Much of the site on this target, a restriction endonuclease subunit S from Bacteroidales, consists of exposed strand edges and nonpolar side chains, bordered by charged and polar groups. A binder has to pair with that backbone and cover the greasy surface without stranding polar groups away from water. Every structure and binding effect described here is a computational prediction, not a measurement.

Target sequence: MKSDWKHSGVPFYRAREIAKLSIYGLVDNELYISEEHYNSLKEKFPVPKASDIMISAVGTIGKCYIVKESDKFYYKDASVLCLCNDYQINTKYIYHIMRSEYMLKQMYDNSKGTTVDTITIEKAKQYILPLPPLAEQQRIVAKIEETFSIFDGIQNSLEA

Starting minibinder, 63 residues: DPDEEFERRSAAYVKRNGYSPDMERDPDDPNILYVLDEDGNVTLTFVRGRSFKALRIRSAHDQ

Predicted starting complex, target first:
């Protein structure tokens, strides 16, 4: 509830906070809930845990943030989705596939008829993920991250 | 129809990316499709976000 907002405590993330975390790895403007409110939520519902992926679901949709071991937060219903990962799927693979053109097309296909892009939970449950065997997932992640390292090296050399 | 769209989109991905067109639905979970090679090995699995054998997508108050 809005009457529960605080200037300090446990962060409460909306889609815009998730998008900033996705881009920058940190966020300056946060809403907070009390420790007591957070503990009440935790008793009733799952809270985000390490290796879960938070997804912005309103406005700039499809921005992904991998939950860190040190994170403690809750998040706004309908504005942010949590993709719960089990140990059988490489978290970095899921992170990269969720940002792919293939997945972004699925996210944007249902934006017609609205003025603000949204991902409903019912639509997200219909998303189709291609999952190669785990060893191949690991190889794909390594190749993607190697490619990013090469581009960063080229960009740094050009800027120098 | 969501199940037909699942198969259609998965088949399109298979064709575009050069996988074998041989696909088999999981007998226990309609949200899982296996792509098989000529030896019967699974080379790719398609999962809808609703599958309880893979990822689950939830909202803040969803259990």
């Amino acid at each position: 509830m809005k009457s529960d907002w605080k200037h300090s405590g446990v962060p409460f993330y909306r889609a815009r906070e998730i998008a900033k975390l996705s881009i920058y790895g940190l966020v300056d403007n946060e809403l907070y809930i009390s420790e007591e409110h957070y503990n009440s939520l935790k008793e009733k519902f799952p809270v985000p845990k390490a290796s879960d992926i938070m997804i912005s679901a309103v406005g700039t949709i499809g921005k992904c943030y991998i939950v860190k071991e040190s994170d403690k937060f809750y998040y706004k219903d309908a504005s942010v989705l949590c993709l719960c990962n089990d140990y059988q799927i490489n978290t970095k693979y899921i992170y990269h596939i969720m940002r792919s053109e293939y997945m972004l097309k699925q996210m944007y296909d249902n934006s017609k008829g609205t003025t603000v892009d949204t991902i409903t939970i019912e639509k997200a449950k219909q998303y189709i993920l291609p999952l190669p065997p785990l060893a191949e997932q690991q190889r794909i992640v390594a190749k993607i991250e190697e490619t990013f390292s090469i581009f960063d090296g080229i960009q740094n050399s050009l800027e120098a | 129809d969501p199940d037909e769209e699942f198969e259609r989109r998965s088949a399109a991905y298979v064709k575009r990316n050069g996988y074998s067109p041989d696909m088999e639905r999981d007998p226990d979970d309609p949200n899982i499709l296996y792509v098989l090679d000529e030896d019967g090995n699974v080379t790719l699995t398609f999962v809808r976000g609703r599958s309880f054998k893979a990822l689950r997508i939830r909202s803040a108050h969803d259990q």

The binder's third strand pairs with the target's backbone at L129 and L131, and its fourth strand with C82 and C84. Its first helix lies over the target's Y102, I128 and P130. Each trial makes its swaps in the running best, initially this starting design.

## Trial 1: F6M and Y13F

Against the target, this variant is predicted to perform far worse than the running best. In the first helix, F6 rests on the target's I128, and Y13 on its Y102 and P130. The swaps remove an aromatic ring and a hydroxyl, respectively, but the variant has no reliable modelled pose, and neither swap can be singled out.

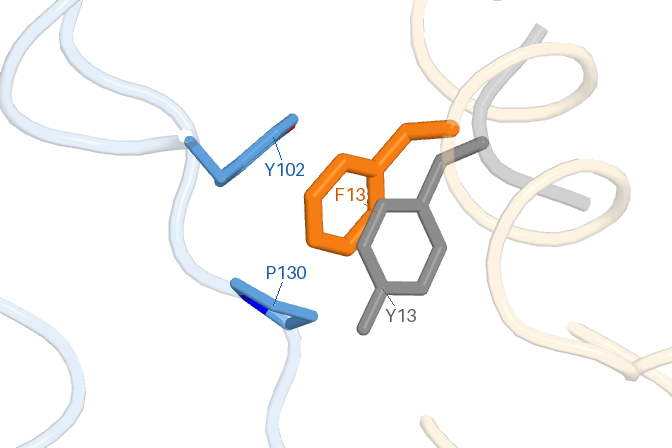
Y13F near the target's Y102 and P130, with the variant overlaid on the earlier pose (old side chain gray, new one orange, target residues blue). Here and below, any dashes link polar atoms that lie close in one sampled model; only those that persist from model to model count as bonds in the text.

## Trial 2: H61D

The sequence containing H61D is predicted to bind more loosely. In the binder's tail, H61 touches the target's F45 and D77. Aspartate loses the F45 contact and brings a negative charge close to D77, so repulsion probably contributes.

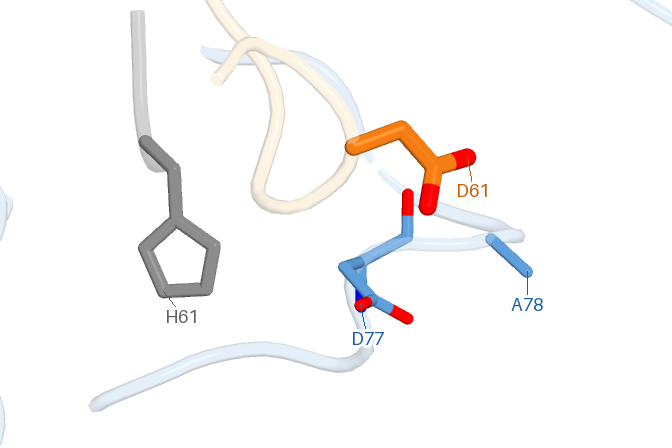
H61D beside the target's D77 and A78, with the old binder overlaid on the new pose.

## Trial 3: P2E

P2E seems to enhance predicted affinity, and it joins the running best. Proline at the start of the first helix has no lasting target contact, whereas glutamate reaches the target's Q126 and hydrogen-bonds to it. That bond may help, but salt bridges from the binder's R9 and R58 disappear too, so the cause is uncertain.

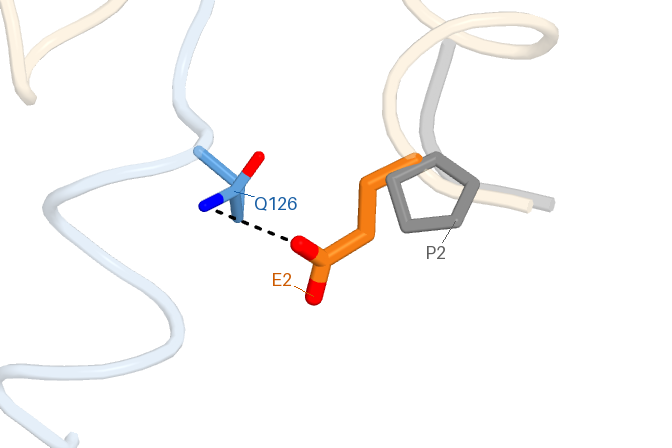
P2E beside the target's Q126.

## Trial 4: V47F

With V47F, the binder is predicted to bind far less tightly. Both residues at this third-strand position pair with the backbone of the target's L129 and touch L131. A distant hydrogen bond from the binder's Q63 to the target's K44 is lost, but the contacts hardly explain so large a drop. Compact, branched valine may simply suit the strand better.

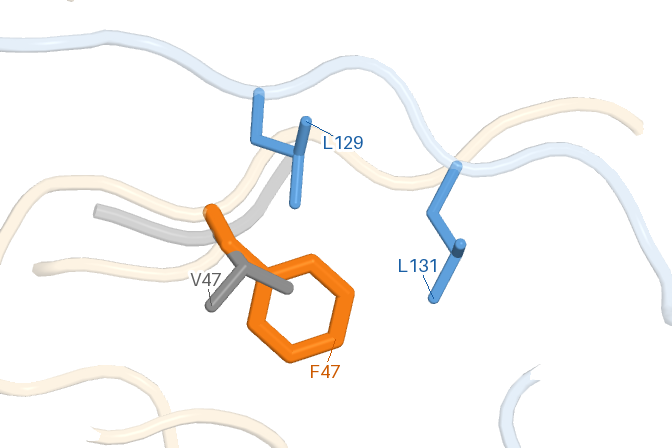
V47F with the target's L129 and L131.

## Trial 5: R9Y

The R9Y variant performs far worse than the running best in the prediction. R9, in the first helix, lies against the target's I128. Tyrosine replaces a flexible cation with a rigid ring, but no dependable pose emerges to show why that matters here.

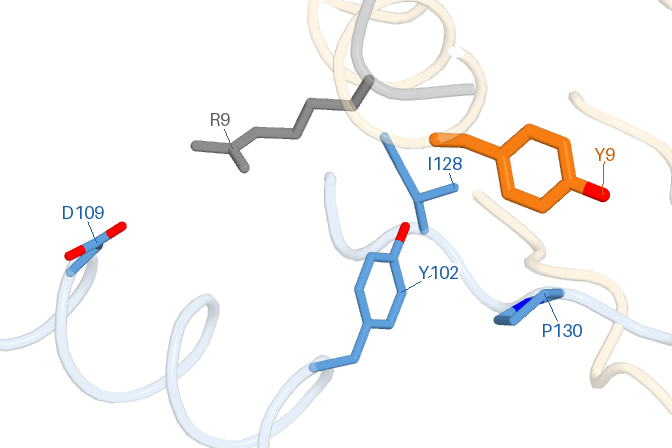
R9Y overlaid on the earlier pose, among the target's Y102, D109, I128 and P130.

## Trial 6: F46W

The sequence containing F46W is computed to bind far more loosely. From the third strand, F46 covers the target's I128 and P130. The larger indole may not fit there, although the variant's pose is too uncertain to tell.

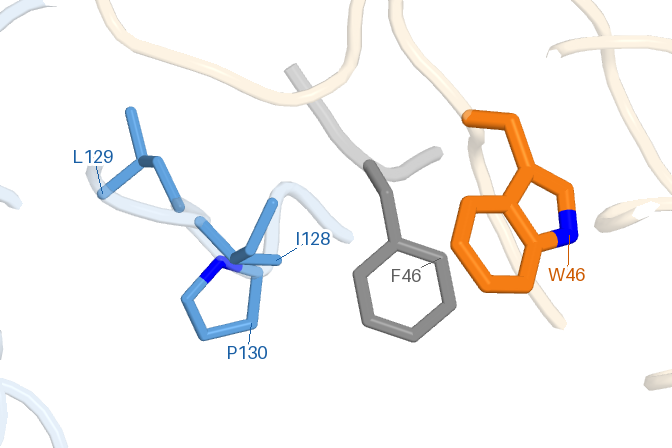
F46W near the target's I128, L129 and P130.

## Trial 7: G49L

G49L appears to raise modelled affinity and is carried forward. Glycine, in the loop after the third strand, offers only backbone hydrogen bonds to the target's K125 and Y127. Leucine keeps these and adds side-chain contact with both residues and with the target's L83. It probably buries nonpolar surface that glycine leaves uncovered.

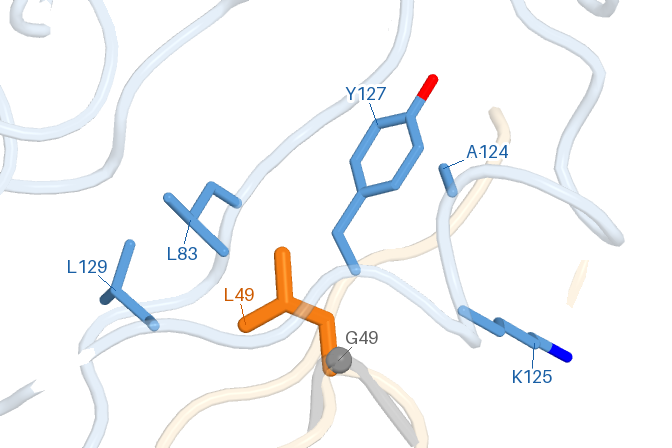
G49L among the target's L83, A124, K125, Y127 and L129.

## Trial 8: F6Y and F46Y

With F6Y and F46Y, the binder is expected to bind far less tightly. Y46 still covers the target's I128 and P130, but Y6 loses the I128 contact that F6 makes. The binder's Y13 also leaves the target's Y102 and P130. Added hydroxyls may unsettle the helix over this nonpolar patch, though either swap could be responsible.

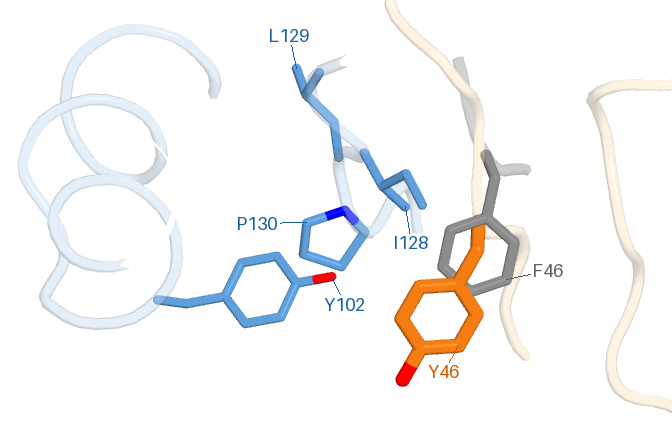
F46Y with the target's Y102, I128, L129 and P130.

## Trial 9: R9L and L44R

This variant is predicted to perform far worse than the running best. L9 keeps the target's I128 and reaches Y102, but gives up R9's contact with Q106 and its salt bridge to D109, which has returned in the running best. On the third strand, R44 gains a salt bridge to the target's E136 while losing leucine's contacts with P130 and L131. The binder's Y13 also lifts away. Lost nonpolar cover is a plausible cause, but the swaps cannot be separated.

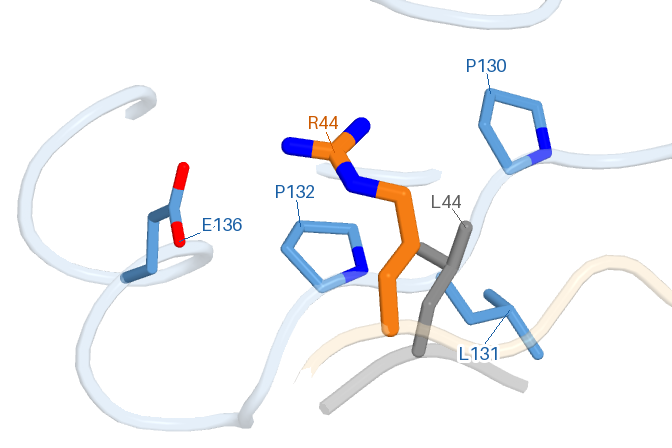
L44R beside the target's P130, L131, P132 and E136.

## Trial 10: E2S

The sequence containing E2S binds with about the same predicted tightness. Serine only grazes the target's Q126 and loses glutamate's hydrogen bond. That bond therefore seems dispensable, perhaps because water competes for it. The running best keeps E2.

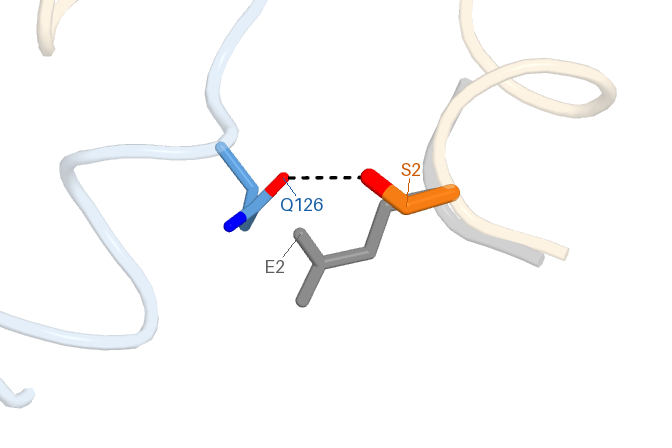
E2S near the target's Q126, with the old binder overlaid on the new pose.

## Trial 11: L49H

L49H seems to diminish predicted affinity sharply. Histidine keeps the backbone bond to the target's K125, but loses the one to Y127 and leucine's side-chain contacts with L83, K125 and Y127. Together with G49L, this suggests that the position rewards nonpolar shape more than bulk alone.

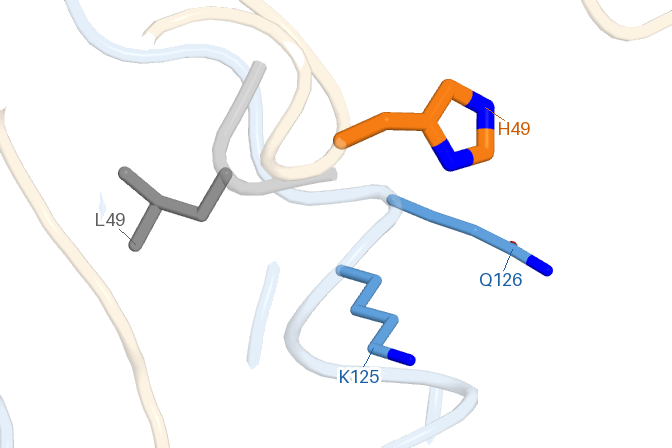
L49H near the target's K125 and Q126, with the old binder overlaid on the new pose.

## Trial 12: E2A and D62E

With E2A and D62E, the modelled binder appears to bind about as tightly. Alanine, like serine, just brushes the target's Q126. In the tail, D62 forms a salt bridge with the target's K125, and the longer glutamate preserves it. Neither swap is kept.

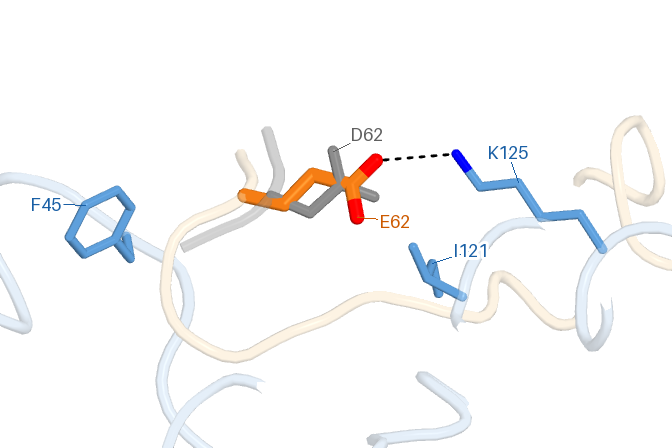
D62E with the target's F45, I121 and K125.

## Trial 13: R50Y and D62Y

This variant is computed to perform worse than the running best. In the loop, Y50 keeps arginine's backbone bond and contact with the target's K125. Y62 gives up the K125 salt bridge and touches the target's M1 and H37 instead. Losing the charge pair may be the cost, although neither swap is tested alone.

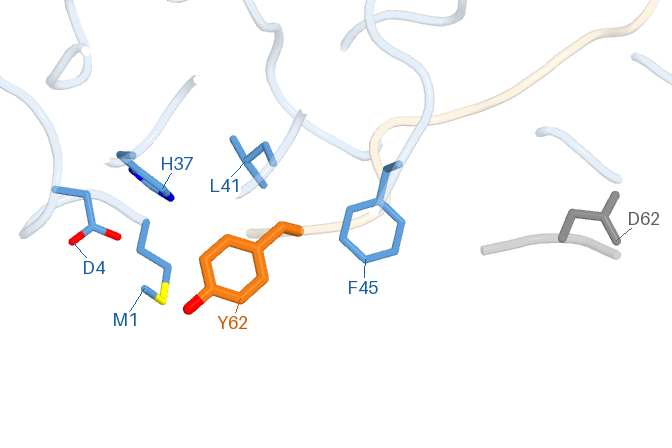
D62Y near the target's M1, D4, H37, L41 and F45, with the old binder overlaid on the new pose.

## Trial 14: R9Y and Y13F

The sequence containing both swaps is predicted to bind about as tightly as the running best, which stays unchanged. Y9 lies against the target's Y102, K105, Q106 and I128, and hydrogen-bonds to D109 in place of arginine's salt bridge. F13 keeps tyrosine's contacts with the target's Y102 and P130. Both swaps appeared in large losses earlier, so their effects may depend on context, which now includes each other and the binder's L49.

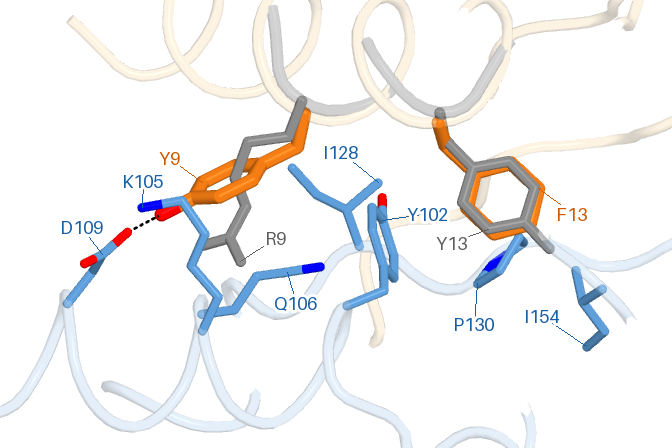
R9Y and Y13F among the target's Y102, K105, Q106, D109, I128, P130 and I154, with the old binder overlaid on the new pose.

## Trial 15: R50Q and F52R

Together, R50Q and F52R seem to enhance predicted affinity, and both enter the running best. Q50, like arginine, touches the target's K125 and hydrogen-bonds to its backbone, but brings no positive charge near that lysine. In the same loop, F52 has no persistent target contact, while R52 makes a backbone hydrogen bond to the target's Y87. The binder's R9 and R58 also gain hydrogen bonds to the target's Q106 and Y74, respectively. Less repulsion or a better-seated loop could explain the gain, and neither swap can claim it alone.

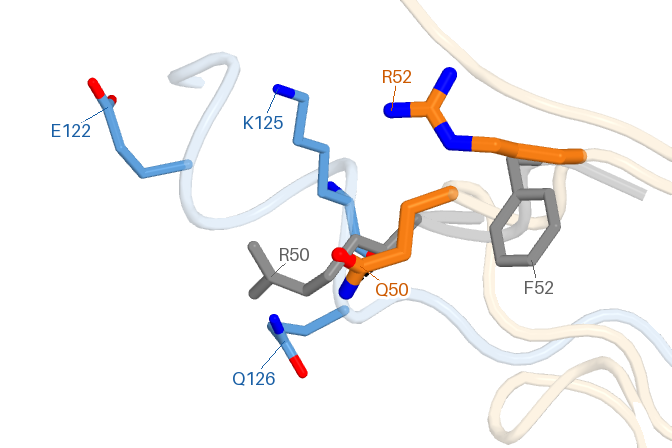
R50Q and F52R, shown with the target's E122, K125 and Q126.

## Trial 16: R9N

With R9N, the binder is expected to bind about as tightly. Asparagine keeps the contact with the target's I128 but loses arginine's hydrogen bond to Q106. Neither that bond nor the charge appears essential here. R9 stays.

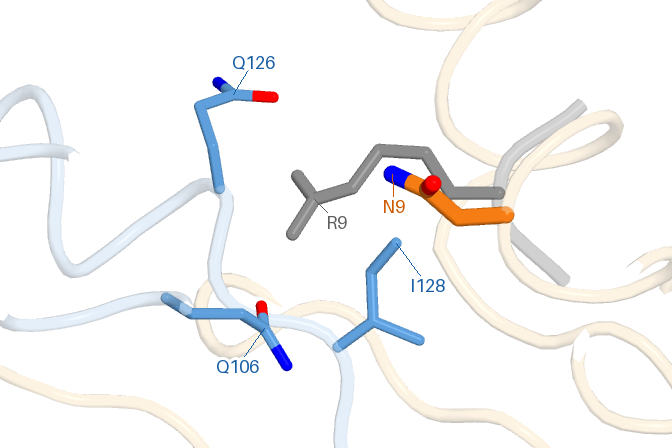
R9N with the target's Q106, Q126 and I128.

## Trial 17: R52H

The R52H variant is predicted to perform on par with the running best. Histidine retains the hydrogen bond to the target's Y87, which uses the binder's backbone and so need not depend on arginine's side chain. R52 stays.

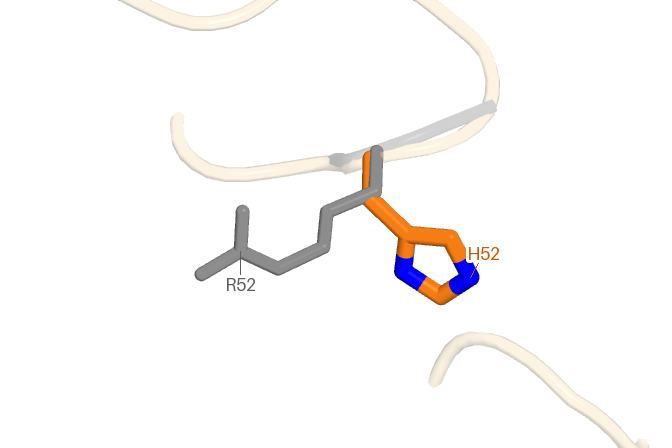
R52H, with no target residue close enough to be drawn.

## Trial 18: E2P

The sequence containing E2P binds with essentially unchanged computed tightness, and E2 stays. Proline makes only glancing contact with the target's Q126 and loses the hydrogen bond. This reverses the earlier P2E gain at no clear cost, suggesting that a swap's value can fade as the surrounding design changes.

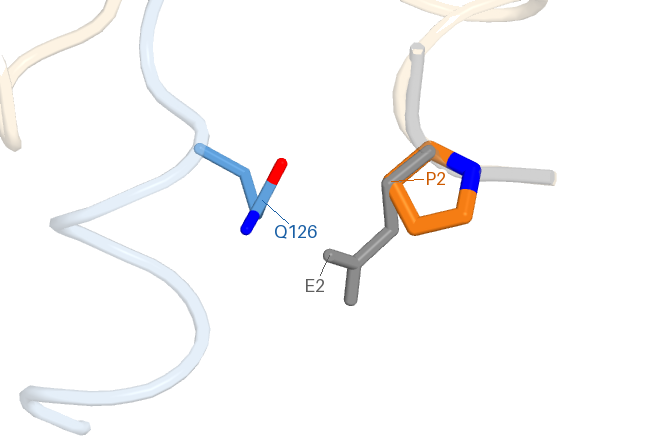
E2P beside the target's Q126.

## What the target asks of a binder

The best design overall carries P2E, G49L, R50Q and F52R. It is predicted to bind far better than the start, with a confidently modelled interface.

Final sequence: DEDEEFERRSAAYVKRNGYSPDMERDPDDPNILYVLDEDGNVTLTFVRLQSRKALRIRSAHDQ

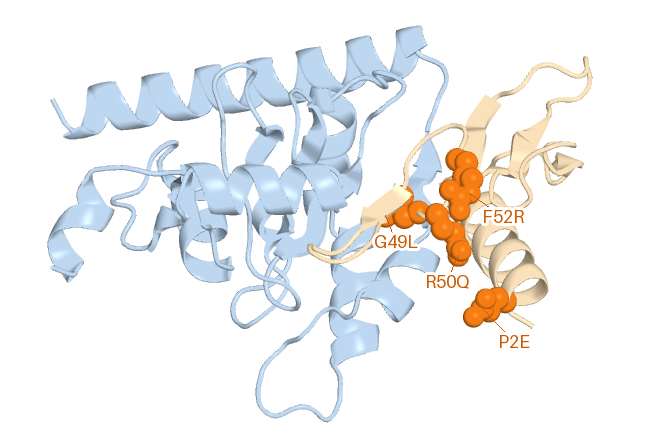
The final complex, with the target pale blue, the binder pale orange and side chains changed from the start as orange spheres.

The predictions favor backbone pairing supported by closely fitted nonpolar side chains. Binder positions 45, 47 and 49 bond to the target's backbone between K125 and L131, and positions 56 and 58 to C84 and C82. The binder's F6, L44, F46 and an aromatic residue at 13 cover the target's patch around I128 and P130. Leucine at 49 reaches the target's L83, as do the binder's L55 and I57, which remain untested.

At the edges, the predictions favor the binder's Q50 and R52 as a pair, with histidine equally acceptable at 52, and an acid at 62 facing the target's K125. Binder position 2 tolerates several side chains, while the effect of changing 9 depends on context.

They disfavor larger rings at binder positions 46 and 47, histidine at 49, and aspartate at 61 beside the target's D77. Combinations that add polar groups to the nonpolar patch also fare poorly, even when they create a new salt bridge.